# Fitting a nanobody to a DUF2795 protein

An aspartate sits just past a loop of three glycines, a negative charge beside a stretch of bare backbone. It marks the site explored here on a DUF2795 domain-containing protein from Amycolatopsis. All structures and binding effects below are computed predictions, not measurements.

Target sequence: MPAPDRSSLEQHLAETDYPCGRDELLRRAAAAGGGDAVLGTLGGLTEGDRYENFDAVWEAVSAKHIGGAP

Starting nanobody: QVQLVESGGGLVQAGGSLRLSCAASGFTSSLKEMAWFRRAPGKEREFVAAIILIWGVTFYTDSVKGRFTISRDHAKNTVSLQMNSLRPEDTAVYYCAAKTRLGRFDREELYDYWGQGTRVTVSA

Numbering runs sequentially along each chain, without an antibody scheme. On the target, that aspartate is Asp36, in a helix with Leu39 and Gly43. The loop of Gly33, Gly34 and Gly35 links it to a helix spanning Arg22 to Ala32.

The starting binder meets these helices with Trp55, Val57 and Phe59 from its CDR2 loop. Its Lys32 (CDR1) and Arg101 (CDR3) form salt bridges with Asp36, while Leu102, Arg104 and Phe105 (all CDR3) settle around the glycine loop. Each variant is compared with the parent sequence, meaning the best design so far.

## Variant 1

Is the nanobody a worse binder than the parent sequence after F59R?

Prediction: Yes, it binds far worse.

The binder's Phe59 lies against target Arg27 and Ala30. With arginine there, no reliable binding pose emerges. Losing the flat ring and placing a positive charge beside Arg27 are both plausible causes.

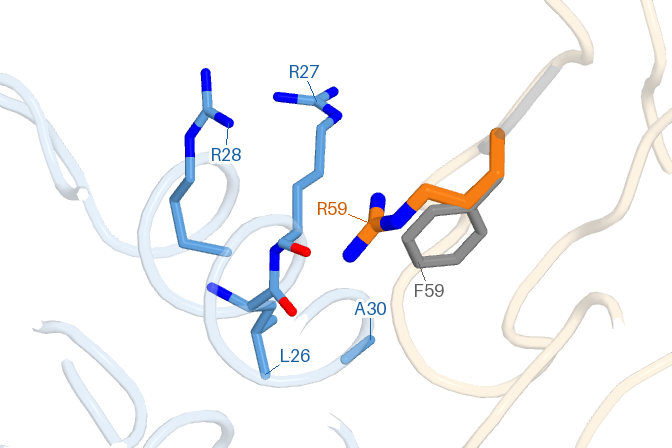
F59R overlaid on the parent's pose, with the old side chain gray, the new one orange, and target Leu26, Arg27, Arg28 and Ala30 blue. Here and below, any dashes link polar atoms that lie close in one sampled model; the description keeps to bonds found in a majority of the models.

## Variant 2

Would you expect V57E, R101L and L102V to destabilise the complex?

Prediction: Yes, the complex is likely to be greatly destabilised.

In the parent, Val57 nestles against target Asp23, Leu26 and Arg27, Arg101 pairs with Asp36, and Leu102 touches Asp36 and Leu39. The variant cannot be placed with confidence. Glutamate may be repelled by Asp23 and valine has less reach than leucine, but these effects cannot be separated.

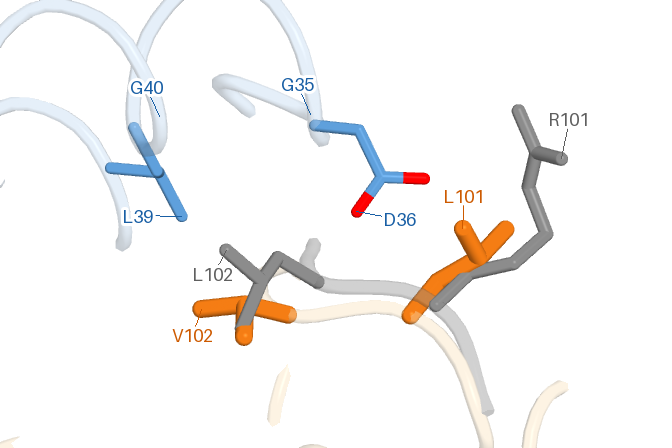
L102V and R101L overlaid on the parent's pose, near target Gly35, Asp36 and Leu39.

## Variant 3

Do E33Y, T58Q and F105Y bring about stronger binding?

Prediction: Yes, stronger binding results.

The binder's Tyr33 grazes target Ala30 and Leu39, where glutamate had no lasting contact. Thr58 only brushed target Arg27, whereas Gln58 hydrogen-bonds to it through its own backbone. Tyr105 covers target Ala30 and Ala31 as phenylalanine did, and the binder's unchanged Gly103 gains a backbone-to-backbone hydrogen bond with target Gly34.

The loops seem to seat better, though no single substitution can claim the credit. All three are carried forward.

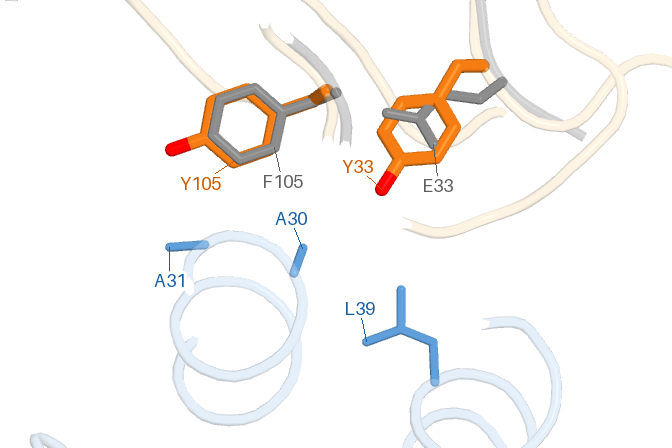
F105Y and E33Y with target Ala30, Ala31 and Leu39.

## Variant 4

Do L102P and R104K leave a worse binder than the parent sequence?

Prediction: Yes, it binds much worse.

Proline has no backbone NH to donate, and binder position 102 loses its hydrogen bond to target Asp36. It also trades contact with Leu39 for Gly35. Lys104 rests on target Gly33, which arginine only skimmed, so the proline is the likelier cause.

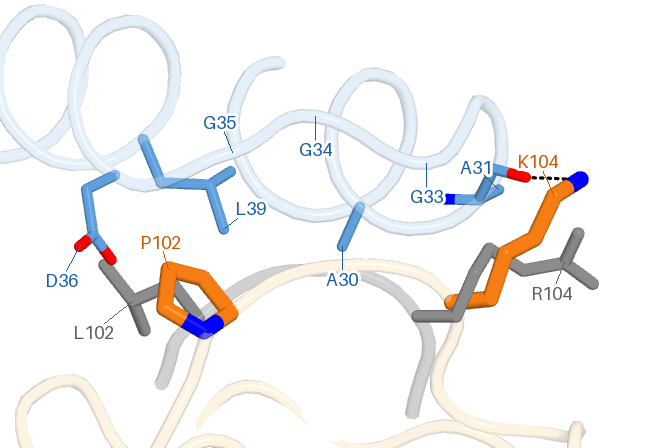
L102P and R104K with target Gly33, Gly35, Asp36 and Leu39.

## Variant 5

Would W55T be expected to destabilise the complex?

Prediction: Yes, a large loss of stability is likely.

The binder's Trp55 spans both target helices, touching Arg22, Leu26, Leu39 and Gly43. Threonine is much too small to cover that surface, and no convincing pose remains. This suggests that the broad indole ring is an anchor.

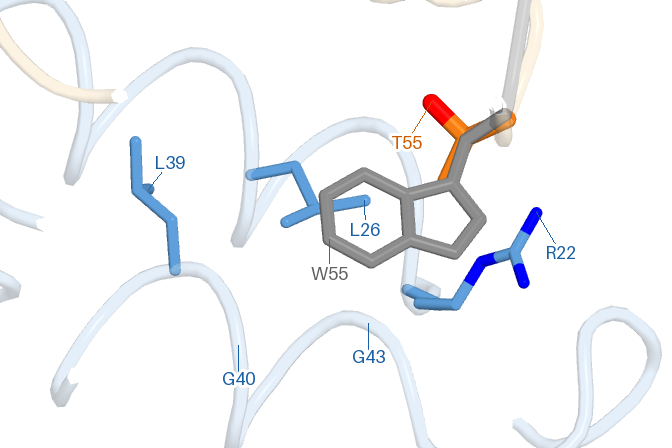
W55T with target Arg22, Leu26, Leu39 and Gly43.

## Variant 6

Does V57W give stronger binding than the parent sequence?

Prediction: No, binding weakens sharply.

The binder's Val57 fits against Asp23, Leu26 and Arg27, on neighbouring turns of a target helix. With tryptophan, the binding mode becomes uncertain. Both side chains are hydrophobic, so the trouble here is probably size and shape.

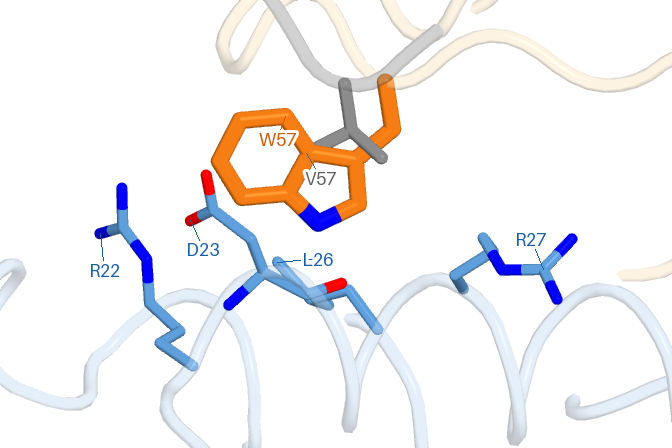
V57W with target Arg22, Asp23, Leu26 and Arg27.

## Variant 7

Is binding worse after V57K, F59M and G103Y?

Prediction: Yes, far worse.

The binder gives up both Val57 and Phe59, which flank target Arg27, along with the glycine that bonds to target Gly34. No dependable pose is found. Lysine near Arg27 may be unfavourable, but any of the three could contribute.

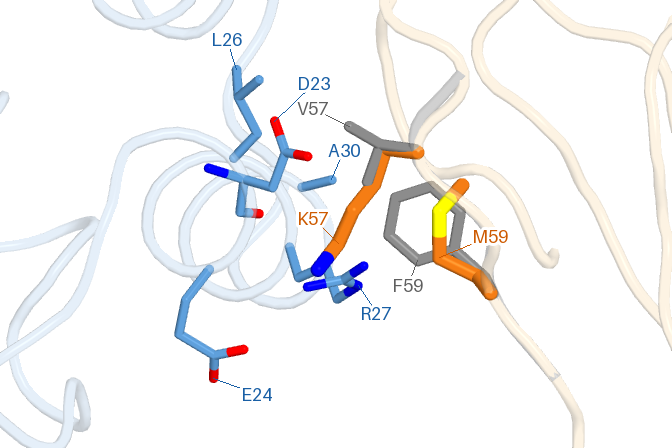
V57K and F59M overlaid on the parent's pose, near target Asp23, Leu26, Arg27 and Ala30.

## Variant 8

Would you expect G103P to make the complex less stable?

Prediction: Yes, it is likely much less stable.

The binder's Pro103 leans on target Gly35, but glycine's backbone hydrogen bond with Gly34 is gone. Proline removes the amide hydrogen and restricts the backbone, which probably keeps the two loops from matching up.

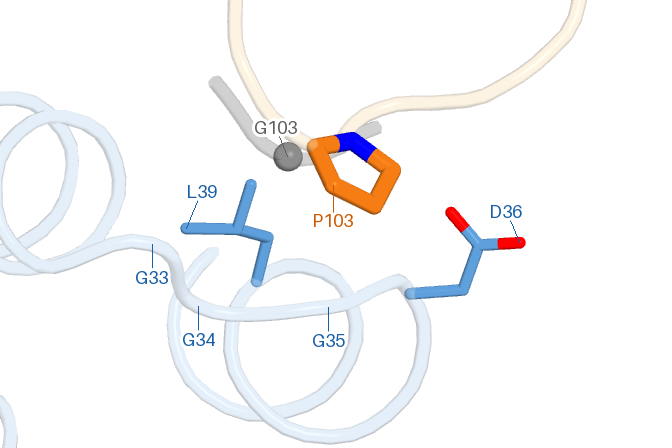
G103P with target Gly33, Gly34, Gly35 and Asp36.

## Variant 9

Do Q58D and Y105M strengthen binding?

Prediction: No, binding weakens.

The binder's Asp58 keeps the backbone hydrogen bond to target Arg27 and adds a salt bridge with it. Met105 still touches target Ala30 and Ala31, so the contacts alone do not explain the loss. Perhaps flexible methionine covers the alanines less well than a ring, or the new charge pair fails to repay the cost of shedding water.

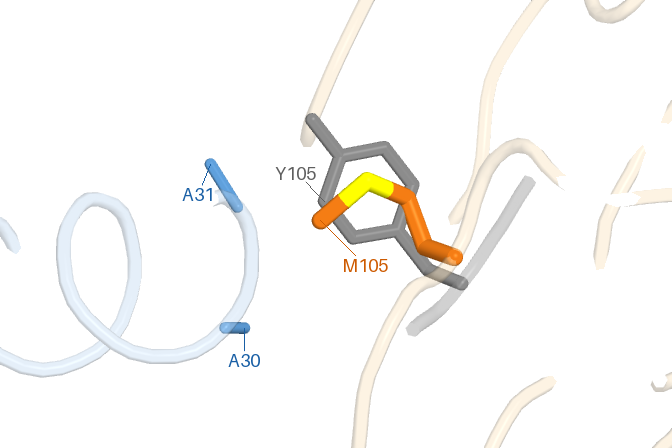
Y105M with target Ala30 and Ala31.

## Variant 10

Is the nanobody a poorer binder with G103L?

Prediction: Yes, it binds worse.

The binder's Leu103 only brushes target Gly33, Gly34 and Gly35, and the backbone bond to Gly34 disappears. A run of glycines offers leucine little to grip, which may be why the trade does not pay.

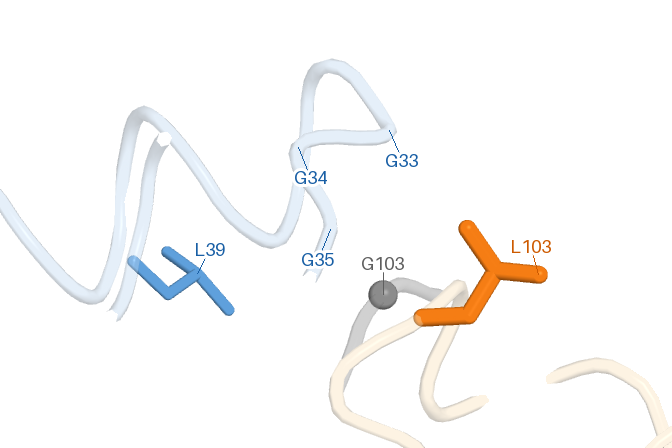
G103L with target Gly33, Gly34, Gly35 and Leu39.

## Variant 11

Would you expect K99M and L102F to destabilise the complex?

Prediction: No, the complex is likely stabilised.

The binder's Phe102 retains leucine's backbone hydrogen bond to target Asp36 and its packing against Asp36 and Leu39, while extending onto Gly35. A flat ring suits the exposed backbone of a glycine. Binder position 99 has no persistent target contact as lysine or methionine, though it could help indirectly by shaping CDR3. Both substitutions join the parent sequence.

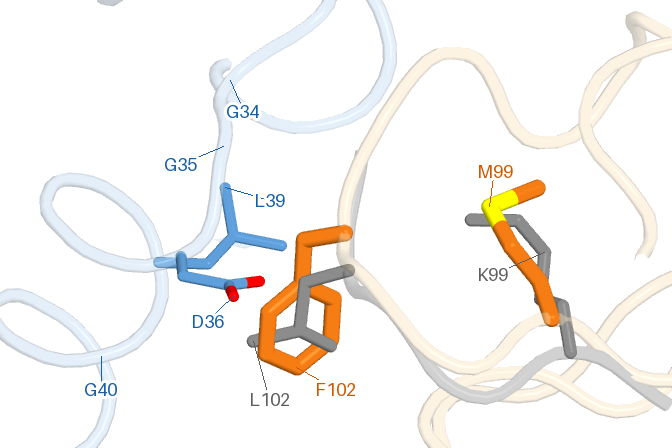
L102F and K99M with target Gly35, Asp36 and Leu39.

## Variant 12

Do G103A and R104P produce stronger binding?

Prediction: No, binding roughly matches the parent sequence.

The binder's Ala103 keeps only a light touch on target Gly34 in place of the hydrogen bond, and Pro104 meets target Gly33 more faintly than arginine did. These thinner contacts do not explain the tie, although proline might compensate by stiffening the loop. The parent sequence stays as it is.

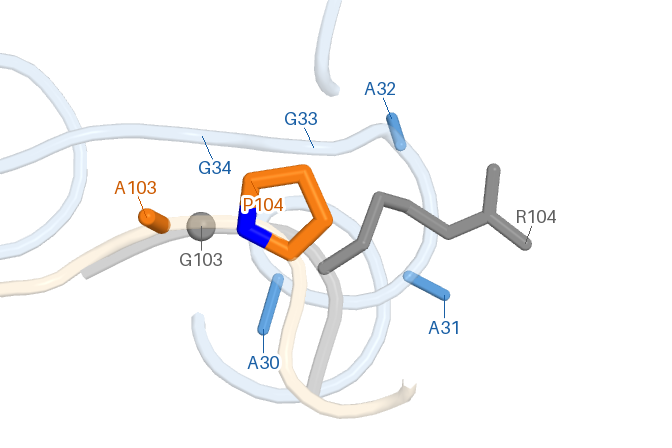
G103A and R104P with target Ala30 through Gly34.

## Variant 13

Is the binder worse after Y33V, G103T and Y105V?

Prediction: Yes, it binds far worse.

Neither valine keeps a steady hold on the target, so the binder loses Tyr105's cover of Ala30 and Ala31 and Tyr33's glancing contacts. Thr103 grazes target Ala30 and Gly34 without the backbone bond. Binder Lys32 regains a salt bridge with target Asp36, apparently too little to compensate.

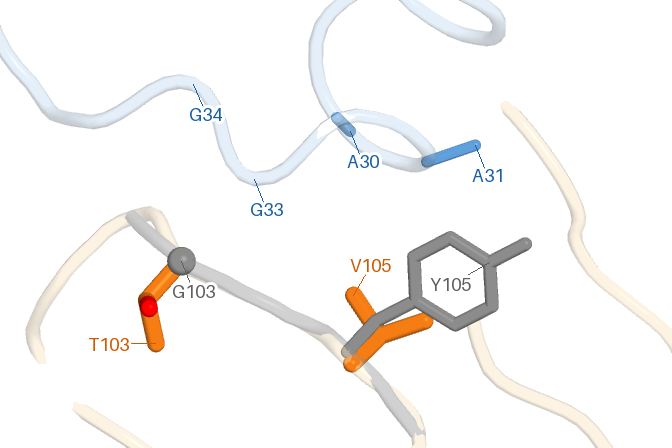
G103T and Y105V with target Ala30, Ala31, Gly33 and Gly34.

## Variant 14

Should F59Y, R101P and G103K be expected to destabilise the complex?

Prediction: Yes, it is likely destabilised.

The binder's Tyr59 preserves the packing on target Arg27 and Ala30 and adds a hydrogen bond to the backbone of Leu26. Pro101, like the arginine before it, hardly reaches target Asp36. Lys103 loses the bond to target Gly34. That loss, or strain from proline, may outweigh any benefit of the tyrosine.

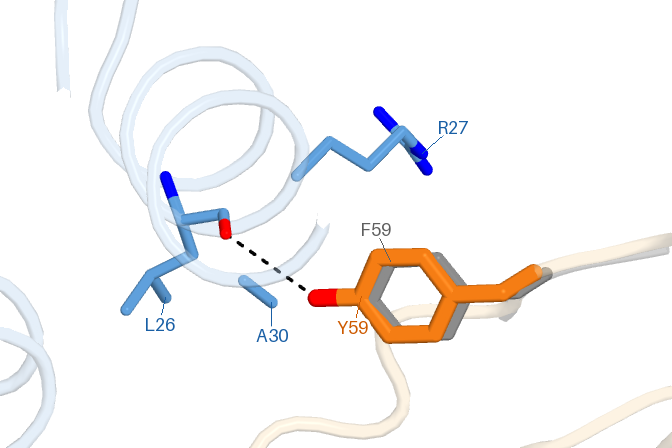
F59Y with target Leu26, Arg27 and Ala30.

## Variant 15

Do Y33M, R101Q and F102A lead to tighter binding?

Prediction: No, binding weakens greatly.

The binder's Ala102 still bonds to target Asp36 but falls short of Leu39, and neighbouring Gly103 loses its bond to target Gly34. A large side chain at 102 may therefore help seat the loop. Met33 loses tyrosine's faint contacts, Gln101 remains marginal, and the salt bridge from binder Lys32 to Asp36 returns without rescuing the variant.

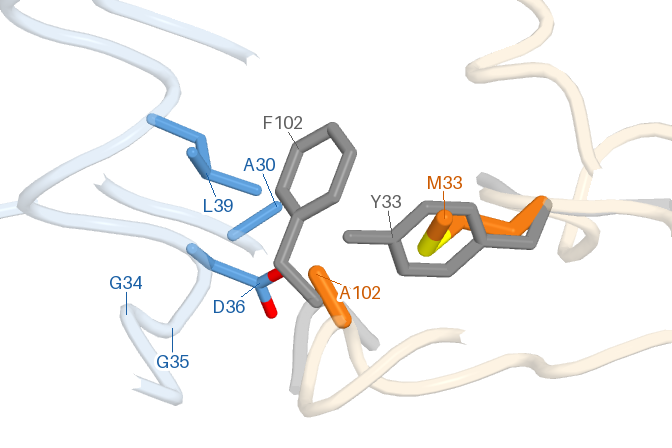
F102A and Y33M with target Ala30, Gly34, Asp36 and Leu39.

## Variant 16

Is the nanobody a worse binder than the parent sequence after R104F?

Prediction: No, it binds better.

The binder's Arg104 rests on target Gly33 alone, while Phe104 covers Ala32 as well. Neither target residue offers a charge for arginine to pair with, so a nonpolar ring is plausibly the better match. This substitution is carried forward.

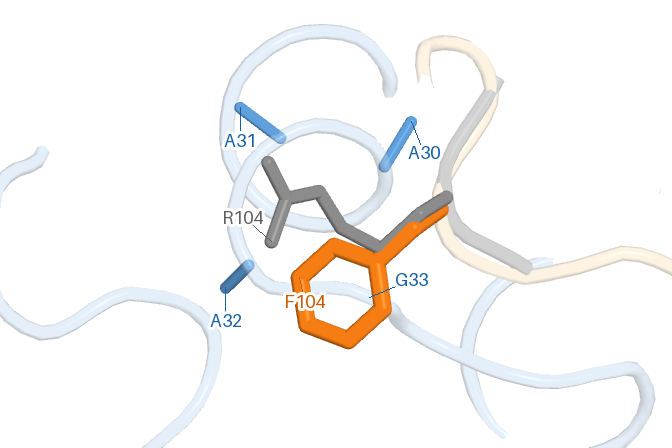
R104F with target Ala30, Ala31, Ala32 and Gly33.

## Variant 17

Would you expect F102L and F104R to destabilise the complex?

Prediction: Yes, it is likely destabilised by a wide margin.

Both binder positions revert to their starting residues. Arg104 loses target Ala32, while Leu102 touches the same target residues as phenylalanine, and Lys32 again pairs with target Asp36. The drop is larger than the gain from R104F alone, hinting that the ring at 102 provides a closer fit even with the same partners.

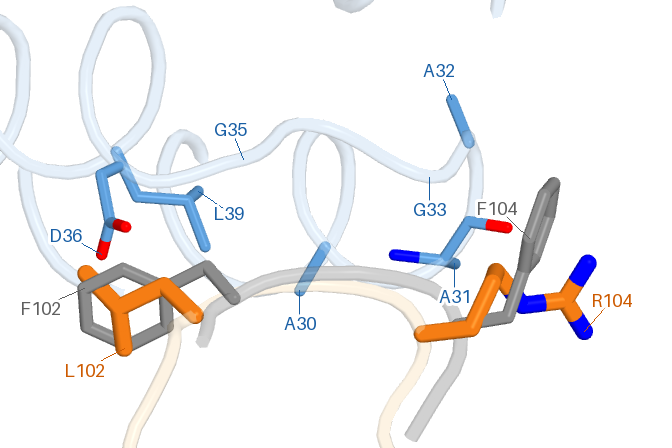
F102L and F104R with target Ala32, Gly33, Gly35, Asp36 and Leu39.

## Variant 18

Do F102S and Y105V bring about stronger binding?

Prediction: No, binding becomes much weaker.

The binder's Ser102 keeps phenylalanine's partners and adds a hydrogen bond to target Asp36. Binder Lys32 also pairs with Asp36, and Tyr33 settles onto target Leu39. Val105, however, loses target Ala31 and scarcely reaches Ala30. The two aromatic rings together seem to be worth more than the added contacts.

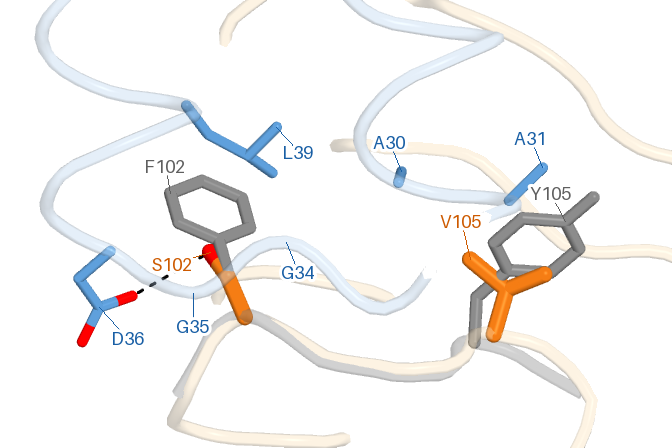
F102S and Y105V with target Ala30, Ala31, Asp36 and Leu39.

## Variant 19

Do K32Q, V57T and G103A make a worse binder?

Prediction: Yes, it binds far worse.

No trustworthy pose emerges. In the parent, Lys32 only brushes target Asp36, and G103A was tolerated earlier alongside R104P. Suspicion thus falls on V57T, which keeps valine's shape but would put a hydroxyl near target Leu26, although its effect is not isolated.

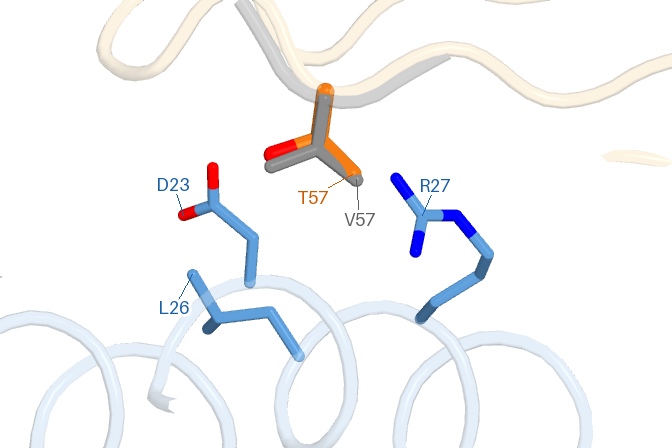
V57T overlaid on the parent's pose, near target Asp23, Leu26 and Arg27.

## The resulting design

The best design overall is variant 16: QVQLVESGGGLVQAGGSLRLSCAASGFTSSLKYMAWFRRAPGKEREFVAAIILIWGVQFYTDSVKGRFTISRDHAKNTVSLQMNSLRPEDTAVYYCAAMTRFGFYDREELYDYWGQGTRVTVSA

It carries E33Y, T58Q, K99M, L102F, R104F and F105Y. Its interface is confidently modelled, and it is predicted to bind far better than the starting nanobody.

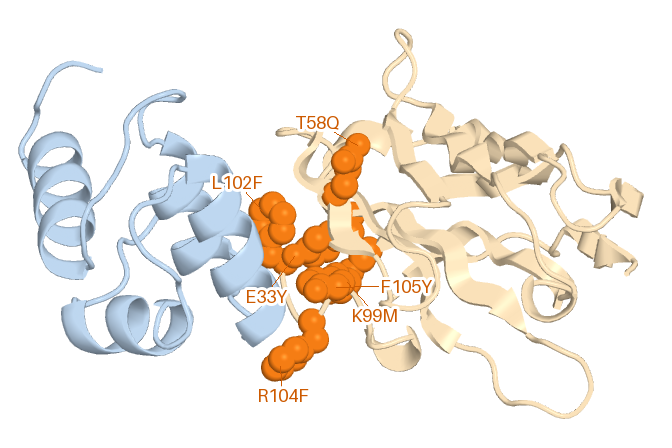
The final complex, with the target pale blue, the binder pale orange and side chains that differ from the start as orange spheres.

## What this target wants

In the binder's CDR2, the predictions favor Trp55 across both target helices, compact nonpolar Val57 against Asp23, Leu26 and Arg27, and aromatic Phe59 over Arg27 and Ala30. Binder position 58 holds Arg27 through its backbone. Threonine at 55, tryptophan at 57 and arginine at 59 are each enough to lose a reliable pose.

In CDR3, they favor rings laid over the target's small residues: Phe102 on Gly35, Asp36 and Leu39, Phe104 on Ala32 and Gly33, and Tyr105 on Ala30 and Ala31. They also favor backbone hydrogen bonds from binder position 102 to Asp36 and from Gly103 to Gly34, although alanine at 103 is tolerated in one pairing.

The predictions argue against proline at binder positions 102 or 103, bulk at 103, and small side chains at 102 or 105. They give no support to trading packing for charge pairs, since every variant that gains a salt bridge while giving up aromatic side chains is expected to bind worse.